# Refining a minibinder around an arginine of an Rrf2 family protein

An arginine on a helix, with its long side chain and positively charged tip, is the most distinctive residue of this binding site. The target is an Rrf2 family protein from Actinomycetes, and the binder is a helical minibinder of 81 residues. All structures and outcomes here come from computation, not from laboratory experiment.

Target sequence: MSRSTNTRFAVAVHVLTYLAGLDDRAAGSEELARSANVNPVYIRQVMGPLRGAGLVRSKPGVHGGWALALLPHDIPLDRVWTLLQGDDPVLGLHGPDPGCATGRSVQRSLIDLDREVADAITARLHAVTVADLLSAVREGTS

Starting binder sequence: SDAFYAMASRAFDEIDAYIEAGDEEGIYAYLAELFKKEGLNEAAVQQFRKELREDFKATGTVSDELAERILTRIDEIFKAQ

The predicted pose of the binder on its target:
Amino acid sequence: MSRSTNTRFAVAVHVLTYLAGLDDRAAGSEELARSANVNPVYIRQVMGPLRGAGLVRSKPGVHGGWALALLPHDIPLDRVWTLLQGDDPVLGLHGPDPGCATGRSVQRSLIDLDREVADAITARLHAVTVADLLSAVREGTS
Amino acid sequence: SDAFYAMASRAFDEIDAYIEAGDEEGIYAYLAELFKKEGLNEAAVQQFRKELREDFKATGTVSDELAERILTRIDEIFKAQ
């Protein structure tokens, strides 16, 4: 369901912005979970793909935990969205009876609309970086 | 259970970090010290092993072969305590 992807995106953006605000200090899953108001297991599930894509890294030991692997201005939000959304449709498409002319036509139209919505989402998110979000945090405007 | 959960999530972070560093022996040394420090009994260690298996499945961060090696070694580490 698209709802679970939207939640993952919001938590991912939250933790990336939180890490950006720590400069060189790492943070563990428990600390990130408290900040994002989610369970630490969920943090780890979100962090797995981010690590695989090279956005974050983990370090062992007393001063270890999660840290950014890129500069905050090199992380536009559409990169995070695309990573978590993958090929999944935004609009949640159904599978109509292939023998139904109405069903085939509506399905084609929704596929085309879904592509347009997905393009609009990524275009808008591309204009915003983790650095932009960190700047807003530091201005105290939220 | 909150204390157990907090300990487990920290441990899973450390295990991931050691895997990323390519330091499998670091995992085992860490777990040996953790089990000793926390005073985990057999039931708690088996719960930890179960939760770690679920975490490996949920995150997809480790190969099946490495996951099974780590999970198998947990029993040996506890028995050596």

That arginine is the target's Arg44, which shares its helix with Pro40, Val41, Gln45 and Arg51. Nearby lie the target's Ser29 and Glu30, a loop carrying Pro60 and Gly61, and Trp66 on a strand. The binder meets this surface mainly with its first and third helices. Each mutant is made from the best design so far, called the baseline, and is compared with it.

## The first helix and its acidic side chains

D2N removes a negative charge near the binder's N-terminus, where Asp2 has no lasting contact with the target. Predicted binding is essentially unchanged. Asn2 finds no partner either, so the position probably lies too far from the interface to matter. The starting design remains the baseline.

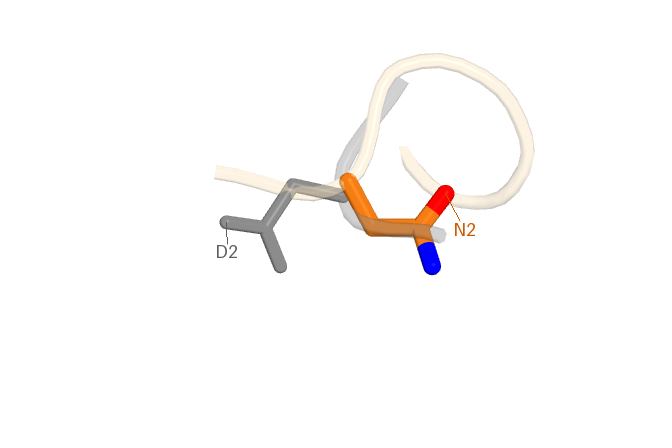
D2N has no target residue close enough to draw; in the close-ups, old side chains are gray, new ones orange and target residues blue. The close-ups each come from a single predicted structure, whose polar contacts are dashed; the text follows the consensus of the predictions, so the two can differ.

The binder's Asp16 forms salt bridges with the target's Arg44 and Arg51 and also rests against Arg51. The substitution D16R reverses its charge. Predicted binding is far weaker, and the mutant cannot be placed reliably on the target. The likely cause is that attraction to the arginines gives way to repulsion, so Asp16 stays.

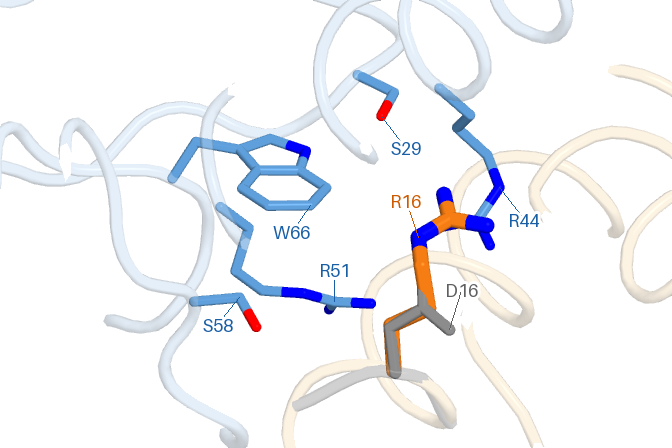
D16R with the target's Ser29, Arg44, Arg51, Ser58 and Trp66.

Y18N puts a small amide in place of the binder's Tyr18, which lies against the target's Pro60. In silico, the mutant performs about as well as the baseline and is not adopted. Asn18 only grazes Pro60. Aromatic rings often stack well on proline, but this particular contact seems to contribute little.

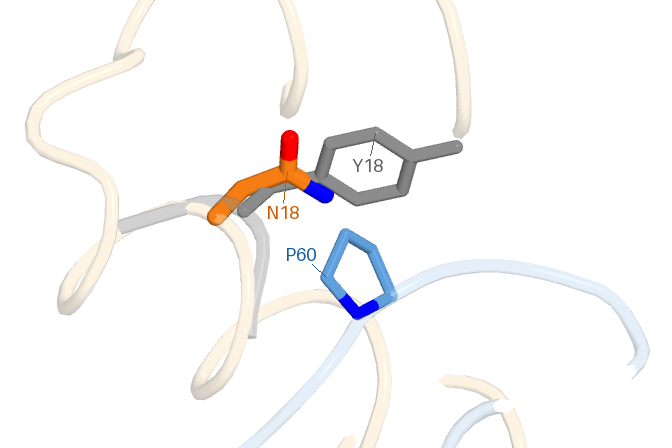
Y18N beside the target's Pro60.

The binder's Asp13 sits against the target's Ser29, hydrogen bonds to its side chain and backbone, and forms a salt bridge with Arg44. D13Y replaces it with a large, neutral ring. The substitution is predicted to diminish binding sharply and is discarded. No dependable model of the complex emerges, plausibly because the charge facing Arg44 is gone and the ring must be accommodated.

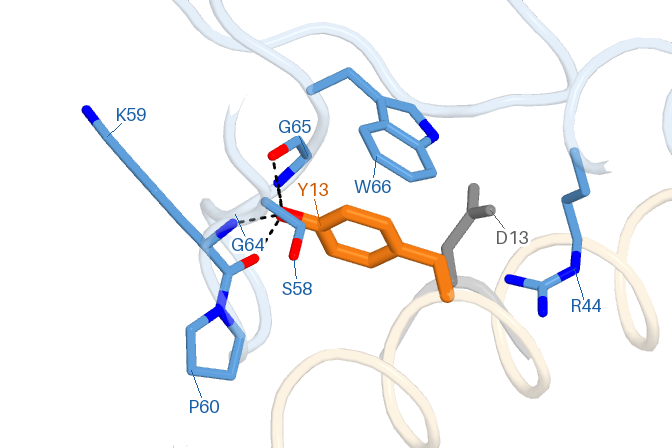
D13Y among target residues including Arg44, Pro60 and Trp66.

D13E lengthens the same aspartate by one carbon, keeping the charge it presents to the target's Ser29 and Arg44. This mutant outperforms the baseline in silico and takes its place. The binder shifts on the target, and Glu13 only brushes Ser29 and Arg44. The binder's Phe12 gains packing on the target's Val41 but loses its backbone hydrogen bond to Arg44. The binder's Glu14 also loses a hydrogen bond to the target's Gly61 backbone, and Asp16 stops resting against Arg51.

These contacts do not readily explain the gain, though the new placement may suit the interface as a whole. Even a conservative substitution can move an entire binder.

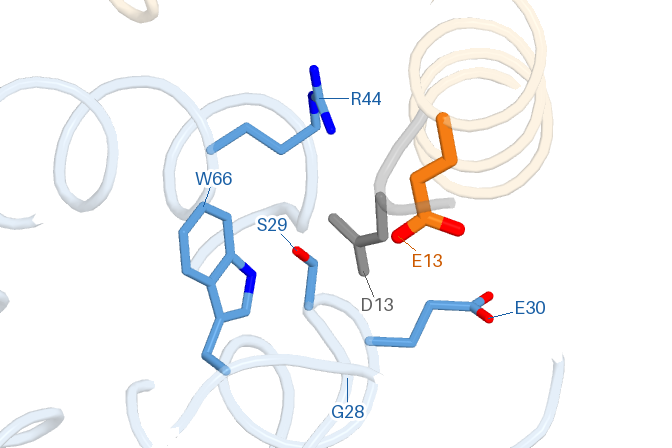
D13E with the target's Gly28, Ser29, Glu30, Arg44 and Trp66.

## The patch around the target's Pro40 and Val41

S9W and F12D are made together. The binder's Ser9 nestles against the target's Pro40, while Phe12 lies over Val41 and Arg44. The pair is expected to reduce affinity greatly, and the mutant has no well-defined binding mode. Tryptophan may be too big for the space at Pro40, and aspartate cannot supply a ring's nonpolar surface, but the two effects cannot be separated. Neither substitution is kept.

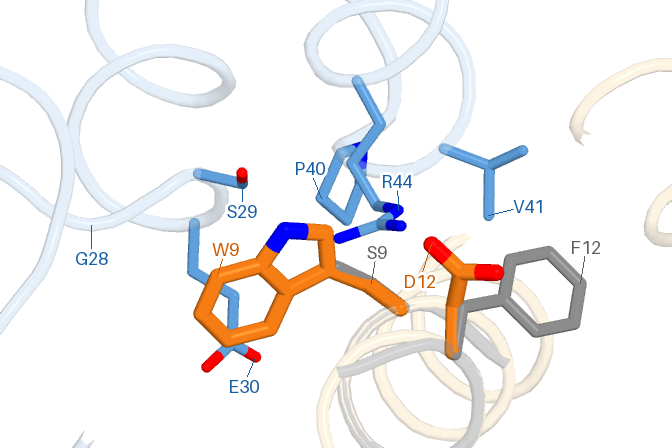
S9W and F12D with target residues including Pro40, Val41 and Arg44.

The binder's Tyr5 spreads across the target's Asn39, Pro40 and Val41. Y5H exchanges it for a smaller, more polar ring. The mutant underperforms badly in silico, with no trustworthy placement on the target. Histidine probably covers this largely nonpolar patch less well, and Tyr5 is retained.

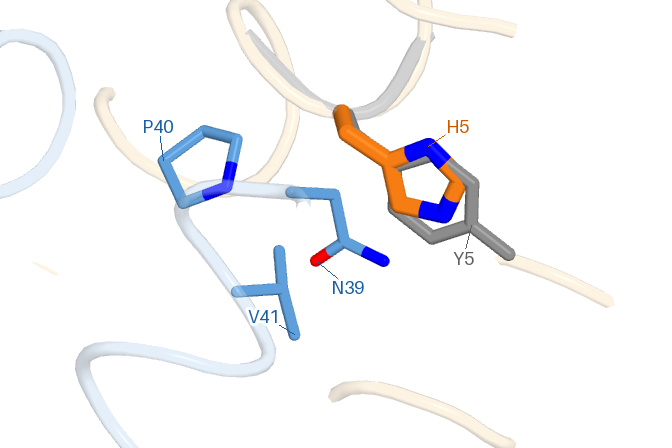
Y5H facing the target's Asn39, Pro40 and Val41.

Another mutant combines S9D, at the serine touching the target's Pro40, with E20N. In the present baseline, the binder's Glu20 has no persistent target contact. Predicted binding is much weaker, the bound position is uncertain, and both substitutions are dropped. Pressing a carboxylate against proline is a plausible cause, since the charge would lose water without gaining a partner. A contribution from E20N cannot be excluded.

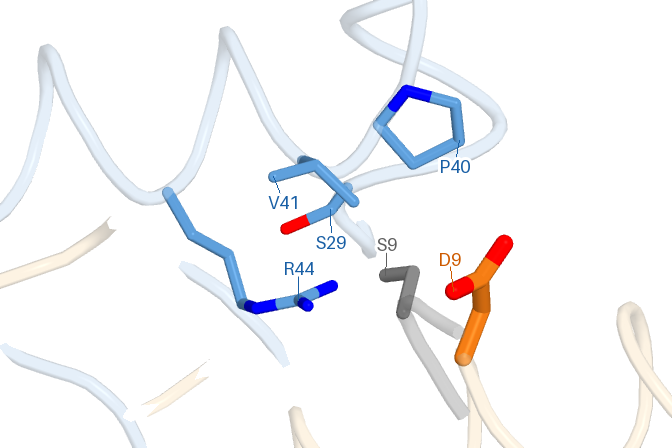
S9D with the target's Ser29, Pro40, Val41 and Arg44.

## The two helices flanking the target's Arg44

On the binder's third helix, Thr59 makes only glancing contact with the target's Arg44, Gly48 and Arg51. T59Q gives it a longer polar side chain. The substitution is predicted to boost binding greatly, and the mutant becomes the baseline. Gln59 hydrogen bonds to the backbone of Arg44 and to Arg51, while the binder's Glu51 gains packing on the target's Val41. Glutamine can both donate and accept hydrogen bonds, and it appears to reach partners that threonine is too short to engage.

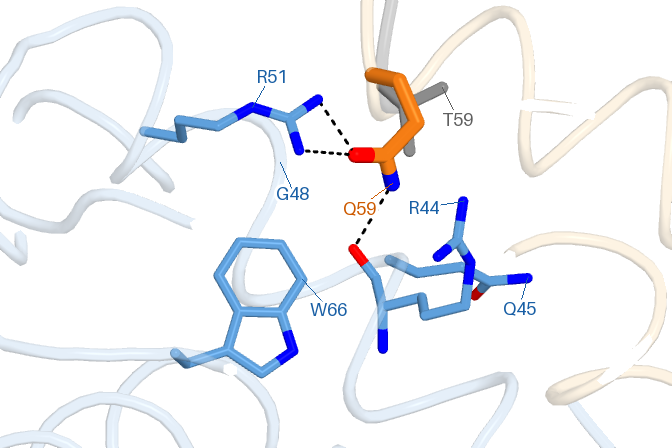
T59Q with the target's Arg44, Gln45, Gly48, Arg51 and Trp66.

Back on the first helix, A8E adds length and charge to the binder's Ala8, which just skims the target's Val41. This mutant falls far short of the baseline in silico and yields no reliable complex. Valine offers a carboxylate nothing to pair with, and the larger side chain may crowd its neighbors. Ala8 stays, a reminder that a light contact does not guarantee freedom to substitute.

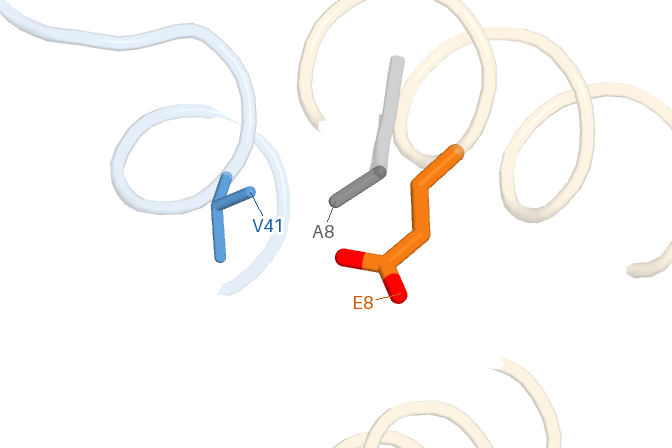
A8E beside the target's Val41.

The binder's Asp16 now forms its salt bridge with the target's Arg44 alone. D16L offers a nonpolar side chain of broadly similar shape. It is expected to reduce affinity severely, and the modelled complex is again unreliable. Together with D16R, this suggests that the position needs its negative charge, since merely avoiding repulsion is not enough. The baseline keeps Asp16.

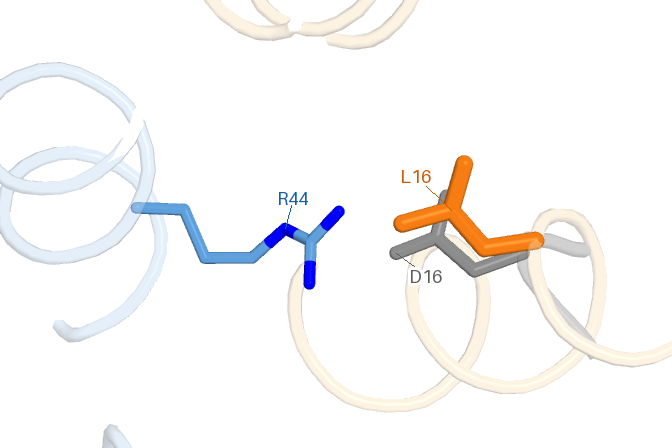
D16L opposite the target's Arg44.

## The rim near the target's Glu30 and Pro60

A6G strips the methyl group from the binder's Ala6, which lightly touches the target's Glu30 and Pro40. Predicted binding holds about level, and the baseline is unchanged. Gly6 keeps the same faint contacts, and the binder's Arg10 comes to rest against Glu30. The methyl group seems to add little at this edge.

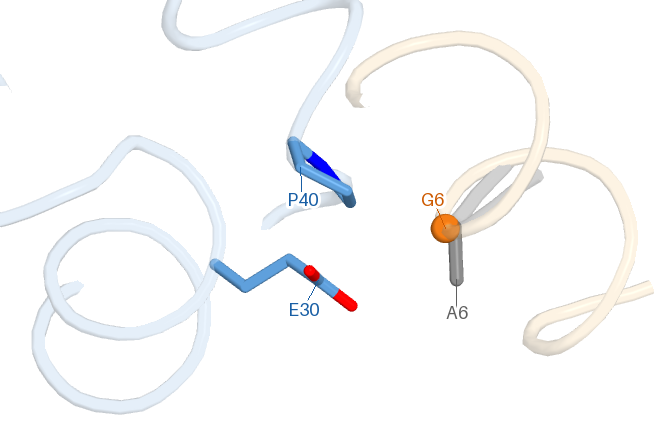
A6G near the target's Glu30 and Pro40.

A17E and Y18L alter neighboring positions on the first helix. The binder's Ala17 is only just in reach of the target's Pro60, and Tyr18 by now has no regular contact. The pair is expected to enhance affinity, and both substitutions enter the baseline. Glu17 lies against Pro60, while Leu18 stays clear of the target. The carbon chain of glutamate may supply packing that alanine cannot, and leucine may favor the helix, but neither is tested alone.

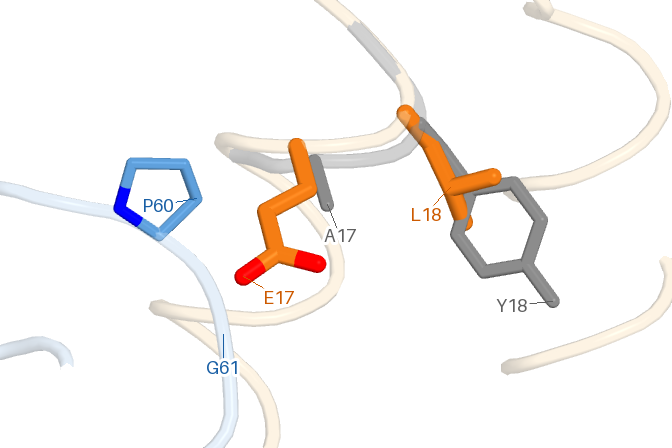
A17E and Y18L beside the target's Pro60 and Gly61.

## The space between the target's Ser29 and Arg44

E13Y places a tyrosine at binder position 13, where the glutamate has only marginal contact with the target's Ser29 and Arg44. Predicted binding is weaker, so Glu13 stays. This time the ring does find a place, hydrogen bonding to the target's Ser29 and Trp66 and leaning on Ser29 and Arg44. Those added contacts do not account for the decline. Both tyrosine mutants give up a negative charge near Arg44, which may be worth more.

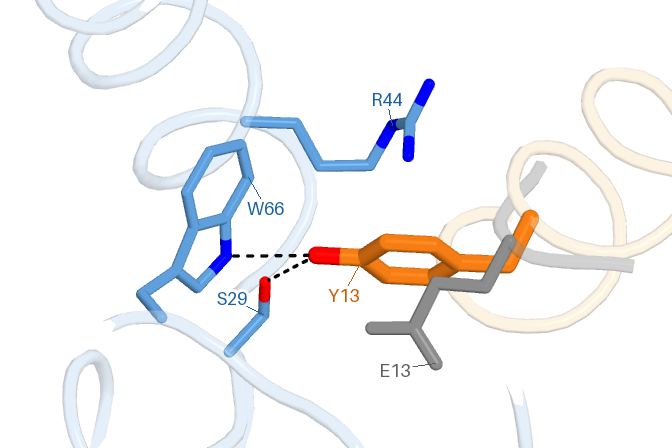
E13Y with the target's Ser29, Arg44 and Trp66.

E13N swaps the same lightly engaged glutamate for a short, neutral amide. The mutant underperforms in silico and is set aside. Asn13 hydrogen bonds to the target's Arg44, touches Gly61 and pairs with it backbone to backbone. Elsewhere, the binder's Glu51 gains a hydrogen bond to the target's Gln45, but Tyr5 loses its packing on Pro40. That loss may matter, as may the missing charge, which can act at a distance without a close salt bridge.

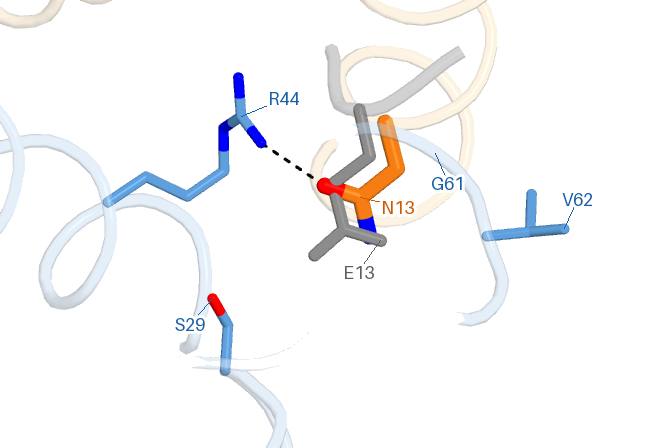
E13N with the target's Ser29, Arg44, Gly61 and Val62.

## Along the target's helix, from Asn39 to Arg51

From the third helix, the binder's Asp55 forms a salt bridge with the target's Arg44. D55E keeps the charge and extends the side chain by one carbon. The substitution is predicted to diminish binding drastically, leaving no credible bound arrangement, and Asp55 is kept. This salt bridge probably depends on precise reach. The same exchange is favorable at position 13, so its effect depends on the surroundings.

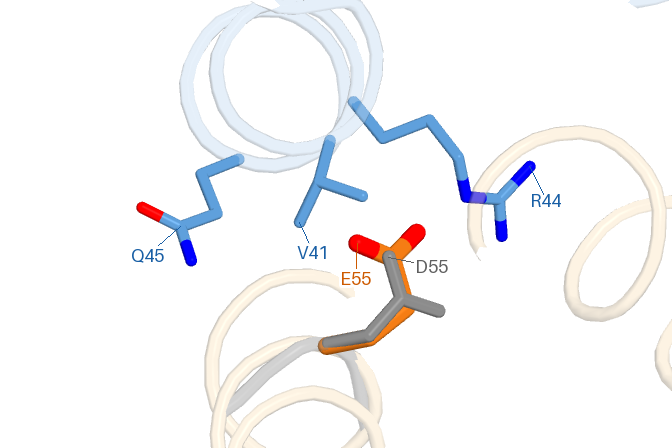
D55E with the target's Val41, Arg44 and Gln45.

Y5D and A6S change both the binder's tyrosine over the target's Asn39, Pro40 and Val41 and the alanine at the fringe of Glu30 and Pro40. Predicted binding is far weaker, with no settled position for the binder, and the pair is rejected. Loss of the tyrosine is the likelier cause, because Y5H alone is very damaging while position 6 tolerates glycine. The serine's own effect remains unknown.

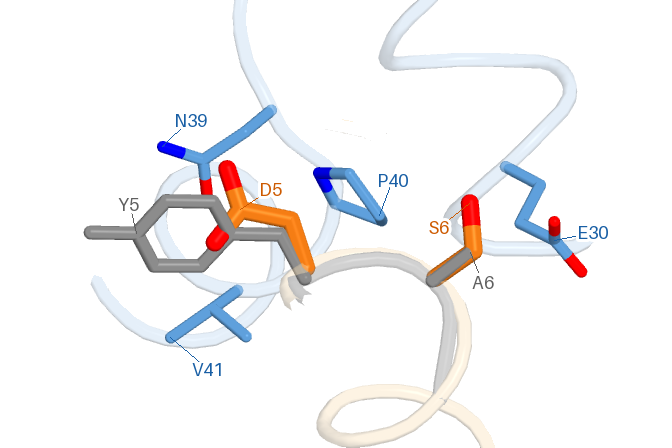
Y5D and A6S with the target's Glu30, Asn39, Pro40 and Val41.

Q59H introduces a polar ring where the binder's Gln59 hydrogen bonds to the target's Arg44 backbone and to Arg51. The mutant is on a par with the baseline in silico, so Gln59 remains. His59 preserves those hydrogen bonds and adds packing on the target's Gly48 and Trp66, while the binder's Asp16 regains a salt bridge with Arg51. The extra contacts bring no clear benefit, suggesting that the shared hydrogen bonds are what count.

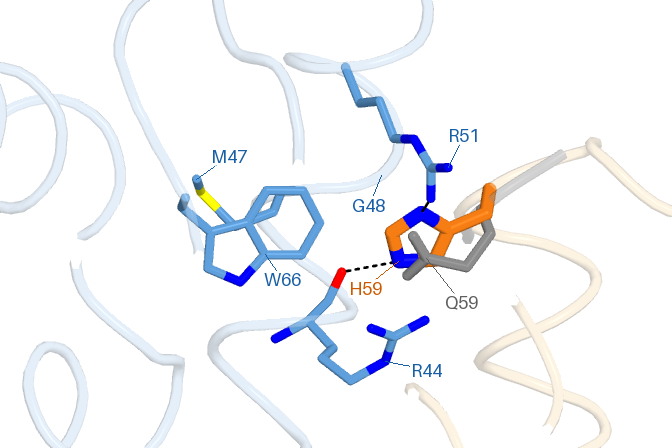
Q59H with the target's Arg44, Met47, Gly48, Arg51 and Trp66.

## The complete interface

The best design carries D13E, A17E, Y18L and T59Q. Its predicted binding is far stronger than that of the starting design, and its interface is modelled with confidence.

Final binder sequence: SDAFYAMASRAFEEIDELIEAGDEEGIYAYLAELFKKEGLNEAAVQQFRKELREDFKAQGTVSDELAERILTRIDEIFKAQ

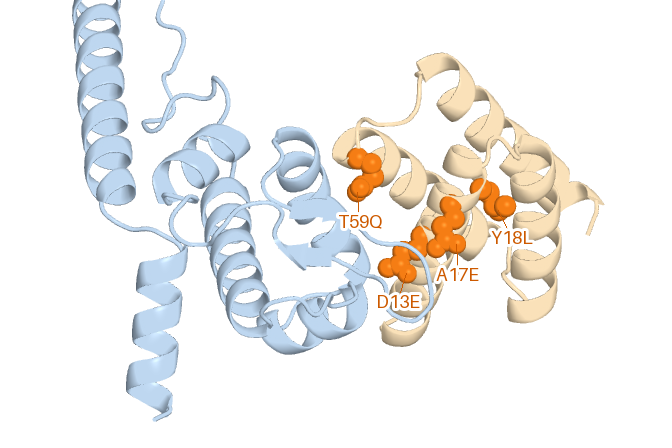
The whole final complex, with the target pale blue, the binder pale orange and side chains that differ from the start shown as orange spheres.

The predictions favor a binder that surrounds the target's Arg44 with negative charge. Aspartates at binder positions 16 and 55 form the salt bridges, and glutamate is the best of the residues tried at 13. Position 59 calls for a polar side chain, glutamine or histidine, that reaches both the Arg44 backbone and the target's Arg51.

Over the target's Pro40 and Val41, the models favor aromatic cover from the binder's Tyr5 and probably Phe12, with small residues at 8 and probably 9. Glu17 against the target's Pro60 is favored in combination with Leu18. The binder's Arg10, Glu51 and Ala58 meet the target's Glu30, Val41 and Gln45, respectively, though their importance is untested. Positions 2, 6 and 18 tolerate the changes tried.

The predictions argue against removing or reversing the negative charges near Arg44, lengthening the binder's Asp55, shrinking its Tyr5, or bringing carboxylates into positions 5, 8, 9 and 12 over the nonpolar patch, although only position 8 tests that last change alone.